Student: The target is a DUF5659 domain-containing protein from Arcobacteraceae, possibly just one domain of it: MNNKTTHLINILTQLLDGKKLSSIDIRASNSNQYFCTIKNNGIELIEVIKPNLTNRGYHLERRLNLSDDNLKKAKQYLDKLKGIV

The starting design is a 63-residue minibinder: NPNRKLSKKEFKRIFREFLRKTFPKMKDKEIDELIQELYEEFKPNNEVTLEELEKFFAEQQQQ

Here is the predicted structure of the unmutated complex.
């Protein structure tokens, strides 16, 4: 299993658990590629600009759009990544 | 044309304009870093249109 697939599974699982994620929460360089890949698979993210906790700087916070259709797509993609059809 | 794909220069200009208006306390260095993060998220597999940026901007107002 390659590192990209492992990161995607981790991210998607957390998003499906209702967590809000930013690049800081992902311990991988260029973590934006994973959010891009998720969106390119038809999964909708809500992305919001937030100030950092230090009040110095800003980051993007992402959460899953919670519509039933989007949750279904996200779960199907997660199953695909895990090899469960 | 809102469906026209934006050049890198147009993307940065439009985003900088939005950030300066919407986040007046955001410093130029912070603007540049945020624009780069967004560009890398949109660039690899999708070319960005004005319509897509306006959707993103509207989402900032709703949150």

Where does it sit?

Tutor: Its second and third helices lie across target strands bearing Glu47, Val48, Ile49, Tyr58, Leu60 and Arg62, and beside the target's helical Asn32, Cys36 and Lys39. All structures and outcomes here are computed, so they are plausible but untested.

Student: The first variant combines E30S, L38I and K55M. Binder Glu30 hydrogen-bonds to the target's Gly57 backbone, Leu38 rests on target Leu60, and Lys55 pairs with target Glu44. What happens?

Tutor: The prediction hardly moves, so the start remains the incumbent, our best design so far. The new serine and isoleucine only graze the target, and the methionine makes no lasting contact. The lost hydrogen bond and salt bridge appear dispensable.

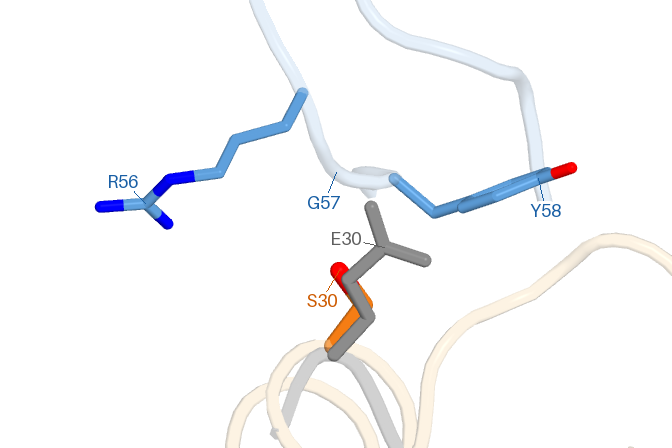
E30S near target Gly57 and Tyr58, with the old side chain gray, the new one orange and target residues blue. Only one of the repeated predictions is pictured each time, with dashes for its possible hydrogen bonds; the text counts only contacts that most of the models share.

Student: What about E41Q? Binder Glu41 forms salt bridges with target Lys39 and Arg62, but lies near the like charge of target Glu47.

Tutor: No real change is predicted, and the incumbent stays. Glutamine hydrogen-bonds to target Arg62. Relief from repulsion may offset the lost salt bridges.

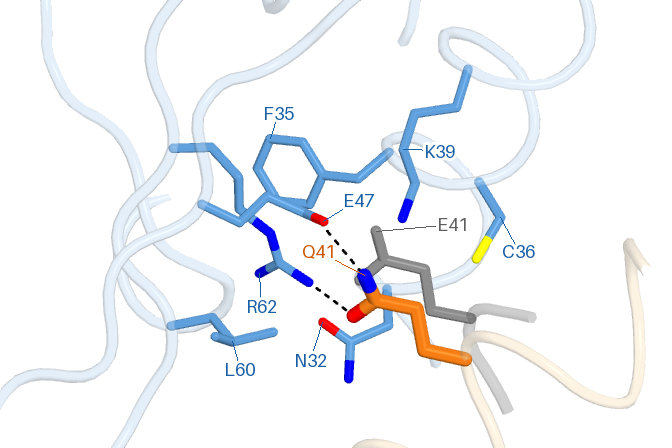
E41Q among target Cys36, Lys39, Glu47 and Arg62.

Student: And P44S? This proline, in the binder's second helix, leans against target Cys36.

Tutor: That is a predicted gain, and the new incumbent. Serine itself only brushes target Cys36 and Asn40, but binder Asn45 now hydrogen-bonds to the Cys36 backbone and meets target Lys39. Proline constrains the backbone, so removing it probably lets this helix end settle closer.

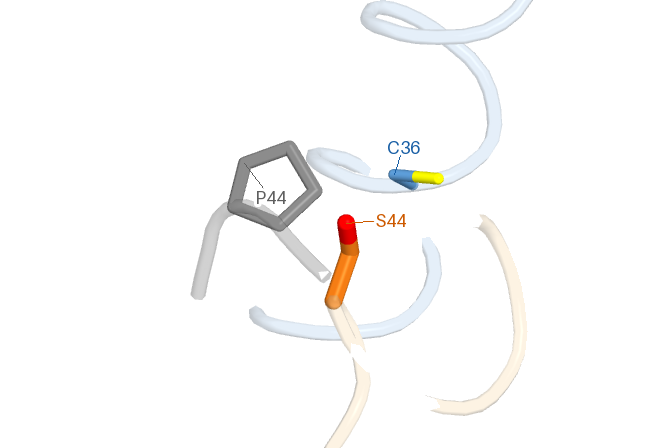
P44S beside target Cys36.

Student: Next come F23R, L34F and E47Y. Binder Phe23 and Leu34 both contact target Ile49, while the binder's own Glu47, in a loop, pairs with target Lys39.

Tutor: Together they bring a large predicted loss. Arginine hydrogen-bonds to the target's Ile49 backbone and phenylalanine spreads onto target Tyr58 and His59, but tyrosine gives up the salt bridge. That loss, or charge beside a nonpolar patch, could be responsible.

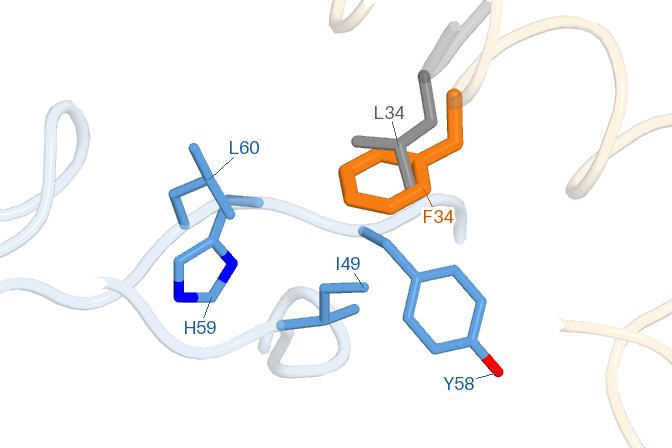
L34F with target Ile49, Tyr58, His59 and Leu60.

Student: How do S44P and E59R fare? Binder Ser44 skims target Cys36 and Asn40; Glu59, in the third helix, touches target Ile46 near the negative target Glu44.

Tutor: They give a predicted loss. Arginine gains a salt bridge with target Glu44, but binder Asn45 loses its hold on the target helix. The returning proline is a plausible cause, given the previous change there.

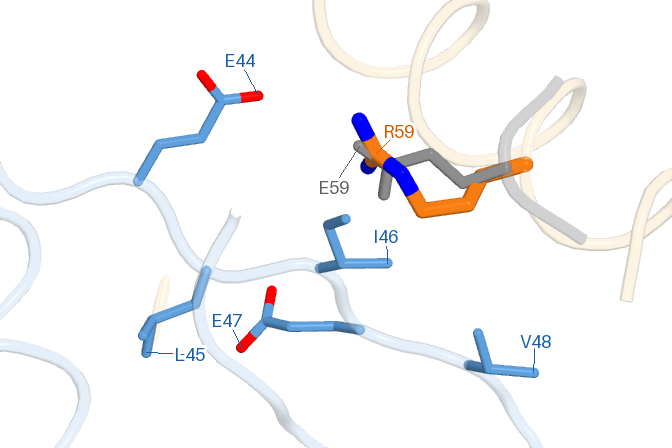
E59R near target Glu44, Ile46 and Val48.

Student: Take K25S, E37M and E59V. Binder Lys25 grazes target Tyr58, Glu37 hydrogen-bonds to target Asn32, and Glu59 still lies near target Glu44.

Tutor: A predicted gain makes this the incumbent, with all three carried forward. Methionine reaches target Leu60, valine lightly contacts the strand around target Val48, and serine has no persistent contact. Added nonpolar contact and less repulsion may both help, though neither is isolated.

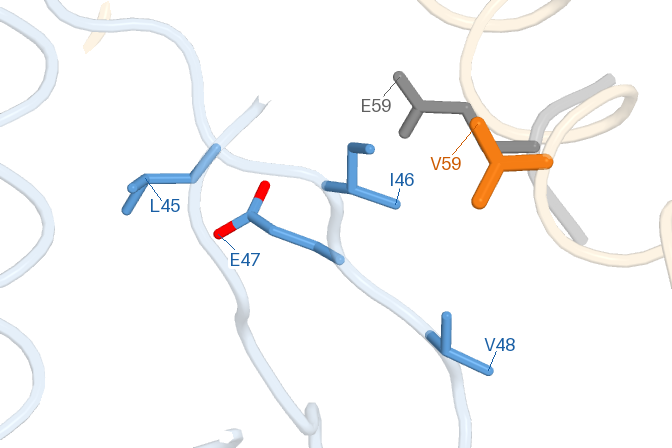
E59V beside target Ile46, Glu47 and Val48.

Student: What does L38K do, where the binder's leucine rests on target Leu60?

Tutor: It produces a predicted loss. Lysine keeps that contact and pairs with target Glu47, but approaches the positive target Lys39, and binder Asn45 loses contacts. Since isoleucine was tolerated in an earlier combination, this position probably prefers a nonpolar side chain.

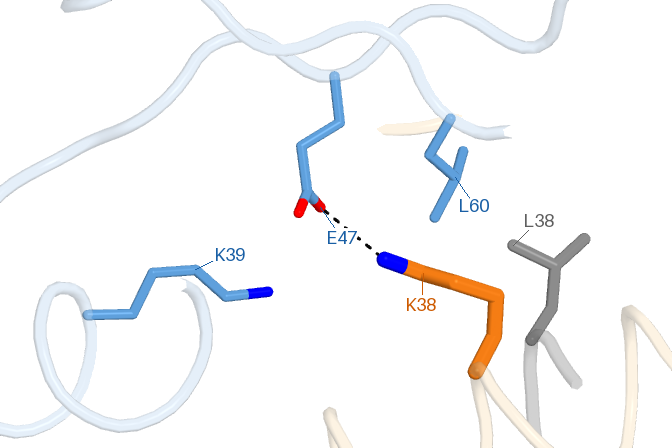
L38K among target Lys39, Glu47 and Leu60.

Student: Consider E47D with Q60E. Binder Glu47 pairs with target Lys39, and binder Gln60 hydrogen-bonds to the backbone of target Glu47 and Ile49.

Tutor: The predicted loss is large, and the binder can no longer be placed reliably. Aspartate shortens the reach, while glutamate lacks glutamine's hydrogen-bond donor. Either might matter.

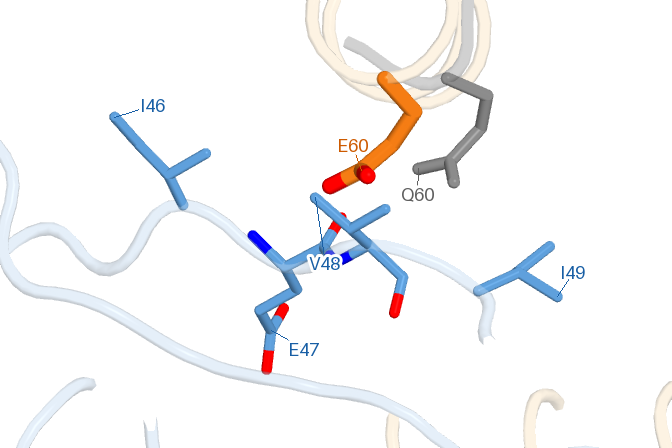
Q60E overlaid on the earlier design's pose, by target Glu47, Val48 and Ile49.

Student: And L34V with Q60K? Binder Leu34 contacts target Ile49 and Tyr58; Gln60 lies along target Val48 and Ile49, bonded to that strand's backbone.

Tutor: This gives a large predicted loss, with no trustworthy arrangement to inspect. Valine is shorter and suits helices less well, and lysine cannot accept a hydrogen bond, but their effects cannot be separated.

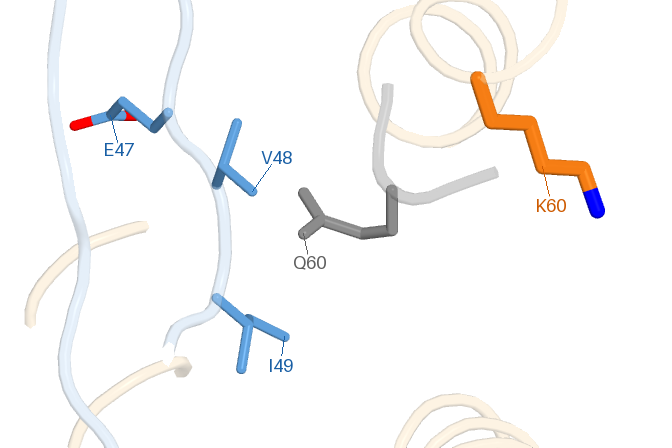
Q60K overlaid on the earlier design's pose, by target Glu47, Val48 and Ile49.

Student: What of E41S? In this incumbent, binder Glu41 hydrogen-bonds to target Asn32 and pairs with target Arg62.

Tutor: A predicted loss follows. Serine bonds to target Lys39 and Glu47 instead, and binder Asn45 loses its hydrogen bonds. Glutamine was tolerated earlier, so reaching target Arg62 may matter more than charge.

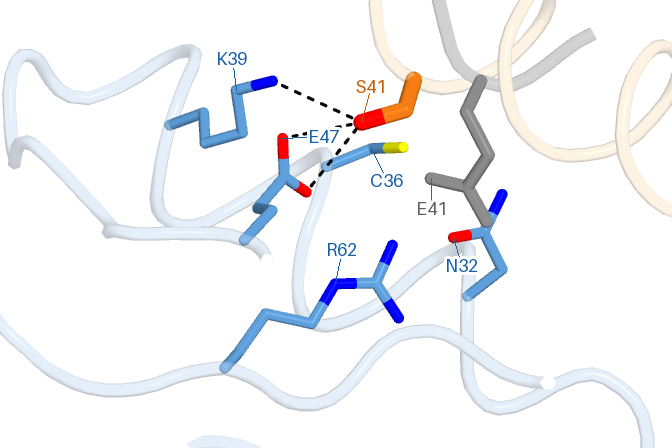
E41S among target Asn32, Lys39, Glu47 and Arg62.

Student: Then M26S, M37T and E47W? Binder Met26 lies against target Tyr58, Met37 against target Leu60, and Glu47 pairs with target Lys39.

Tutor: The result is a large predicted loss. Serine hydrogen-bonds to target Tyr58, but threonine no longer reaches target Leu60, and tryptophan contacts target Lys39 without pairing charges. Less nonpolar cover and the missing salt bridge are both suspects.

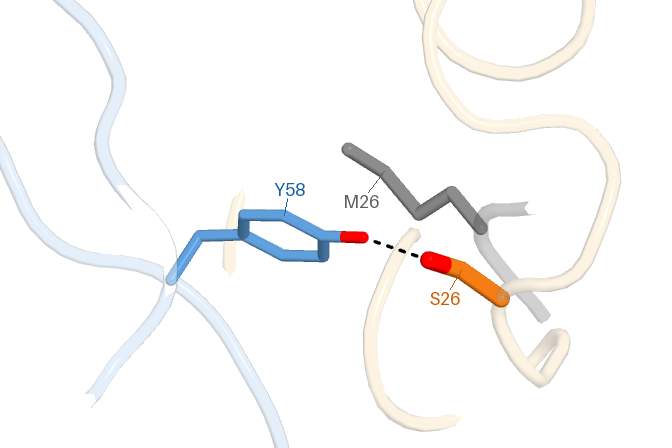
M26S beside target Tyr58.

Student: Suppose E41Q comes with S44E. Binder Glu41 contacts target Asn32 and Arg62 near target Glu47, while Ser44 just brushes target Cys36 and Asn40.

Tutor: The pair yields a predicted gain and becomes the incumbent. Both new side chains meet target Cys36, and glutamine hydrogen-bonds to target Glu47 and Arg62, as an amide can both donate and accept. E41Q alone was neutral in an earlier background, so the gain may come from the new glutamate or the combination.

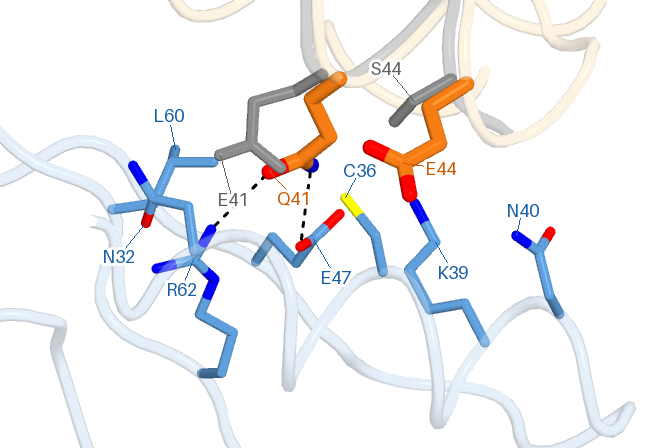
E41Q and S44E near target Cys36, Glu47 and Arg62.

Student: How about N45Q and V59I? Binder Asn45 hydrogen-bonds to target Asn40 and the Cys36 backbone; Val59 lightly touches the strand around target Val48.

Tutor: They amount to a predicted loss. Glutamine stays against target Cys36 and Lys39 without those bonds, while isoleucine's contacts remain faint. Binder Glu47 also loses its salt bridge, so the longer side chains may disturb the fit nearby.

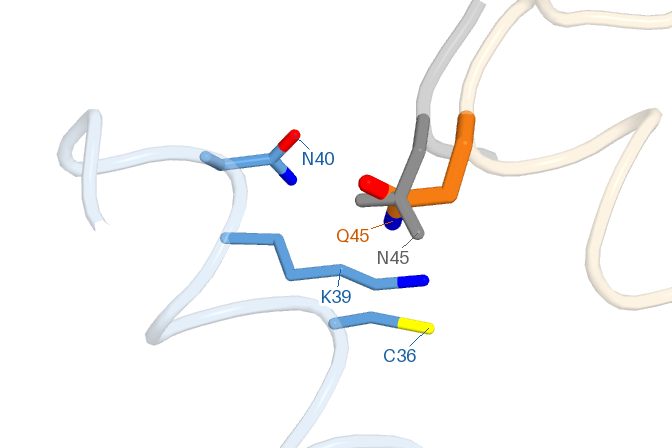
N45Q by target Cys36, Lys39 and Asn40.

Student: Now L19V, F56A and Q63L. Binder Leu19 grazes target Ile49 and Gln63 grazes target Val48, while Phe56 presses against target Glu47, Ile49 and Leu60.

Tutor: A large loss is predicted, and the binder's placement becomes uncertain. Removing the aromatic ring probably leaves a hollow at the interface's center, although the other substitutions could contribute.

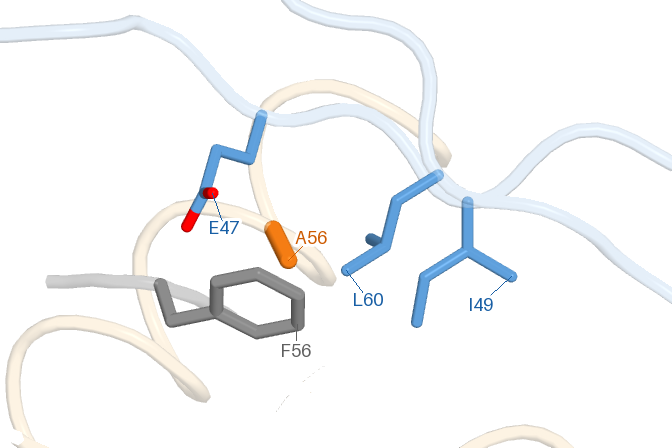
F56A facing target Glu47, Ile49 and Leu60.

Student: What about Q60E alone, at the binder glutamine that bonds to the backbone of target Glu47 and Ile49?

Tutor: By itself it causes a large predicted loss, leaving no dependable pose. Glutamate has nearly the same shape, so the likely trouble is chemical: it cannot donate to a backbone carbonyl, and it brings negative charge toward target Glu47.

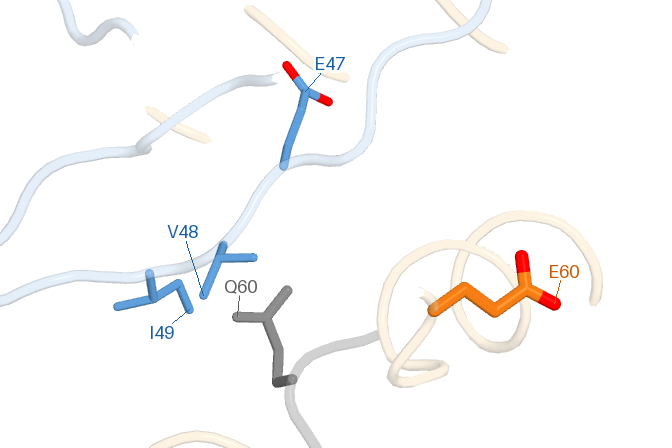
Q60E overlaid on the earlier design's pose, along target Glu47, Val48 and Ile49.

Student: And E47M with F56K? Binder Glu47 pairs with target Lys39, and Phe56 covers target Ile49 and Leu60.

Tutor: Here the predicted loss is large, and the complex is too uncertain to read. Methionine cannot form the salt bridge, and lysine would put charge on a nonpolar patch. Either could be costly.

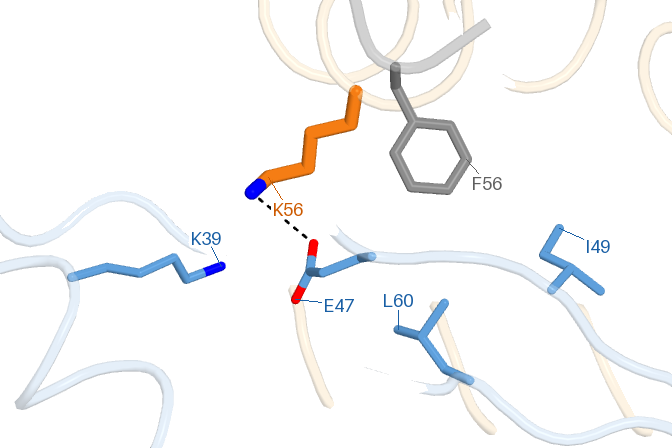
F56K near target Lys39, Glu47, Ile49 and Leu60.

Student: What does Q60M do? Besides its backbone bonds, the binder's glutamine lies against target Val48 and Ile49.

Tutor: It brings a large predicted loss, with no reliable placement. Methionine offers similar length but no amide. Together with the other substitutions here, that suggests the strand's backbone needs a partner able to both donate and accept hydrogen bonds.

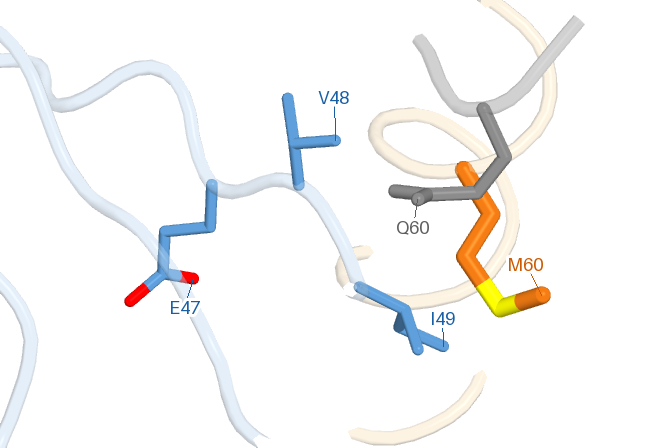
Q60M along target Glu47, Val48 and Ile49.

Student: Next are L19N, F23I and E30Q. Binder Leu19 skims target Ile49, Phe23 rests on it, and Glu30 bonds to the target's Gly57 backbone.

Tutor: The prediction shows a large loss. Asparagine makes no lasting contact, isoleucine still meets target Ile49, and glutamine stays by target Gly57 and Tyr58 without the bond. That bond seemed dispensable earlier, so the contacts explain little. The first two substitutions might weaken the binder's own core.

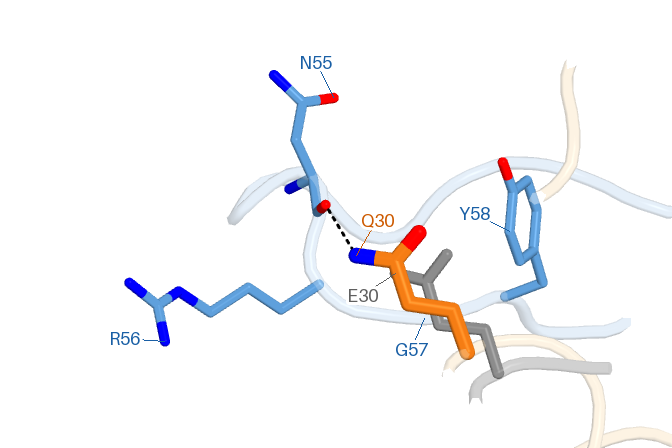
E30Q near target Arg56, Gly57 and Tyr58.

Student: And N45T, where the binder's asparagine bonds to target Cys36 and Asn40?

Tutor: The prediction is essentially unchanged, and the incumbent stays. Threonine lacks those hydrogen bonds but still lies against target Cys36 and Lys39. A compact fit may therefore matter more, and the missing bonds alone are unlikely to explain the loss with N45Q and V59I.

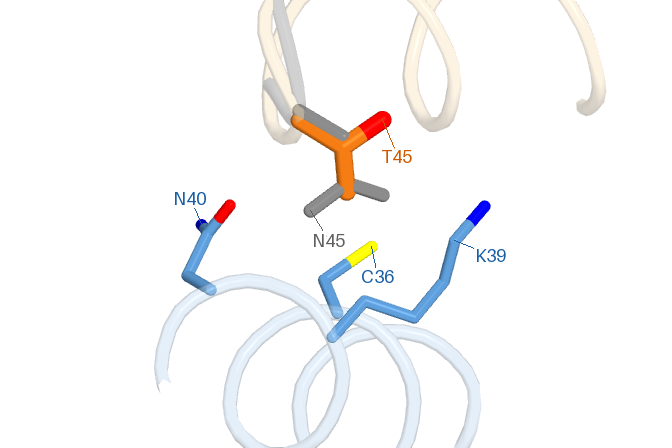
N45T by target Cys36, Lys39 and Asn40.

Student: Which design is best overall?

Tutor: The variant that added E41Q and S44E. Relative to the start it carries K25S, E37M, E41Q, P44E and E59V, for a large predicted gain and a confidently modelled interface. Its sequence is: NPNRKLSKKEFKRIFREFLRKTFPSMKDKEIDELIQMLYEQFKENNEVTLEELEKFFAVQQQQ

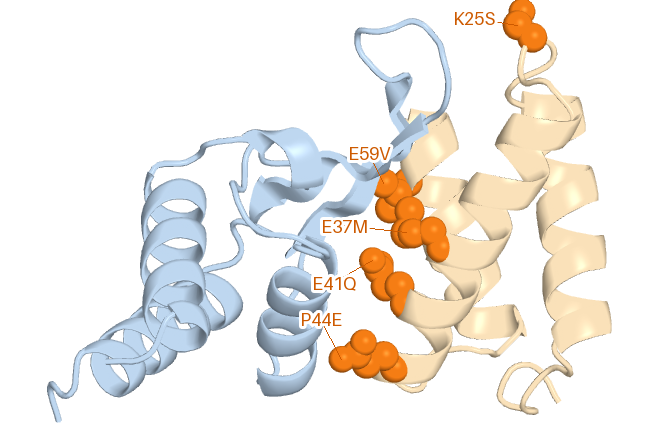
The whole final complex, with the target pale blue, the binder pale orange and side chains that differ from the start as orange spheres.

Student: So what does this target want from a binder?

Tutor: Most clearly, the predictions favor glutamine at binder position 60, hydrogen-bonded to the backbone of target Glu47 and Ile49. Around it they favor nonpolar cover for target Ile49, Tyr58 and Leu60, from binder Phe23, Met26, Leu34, Met37, Leu38 and Phe56, though most of that evidence comes from combined substitutions.

Toward the target helix, they favor a long polar side chain at binder position 41 that reaches target Arg62, and a compact asparagine or threonine at 45. Binder Glu47, paired with target Lys39, seems worth keeping, although it was never changed alone.

They argue against proline at binder position 44, lysine at 38, serine at 41, a small or charged residue at 56, and replacing Gln60. A new salt bridge is no assurance of a predicted gain, especially when neighboring contacts give way.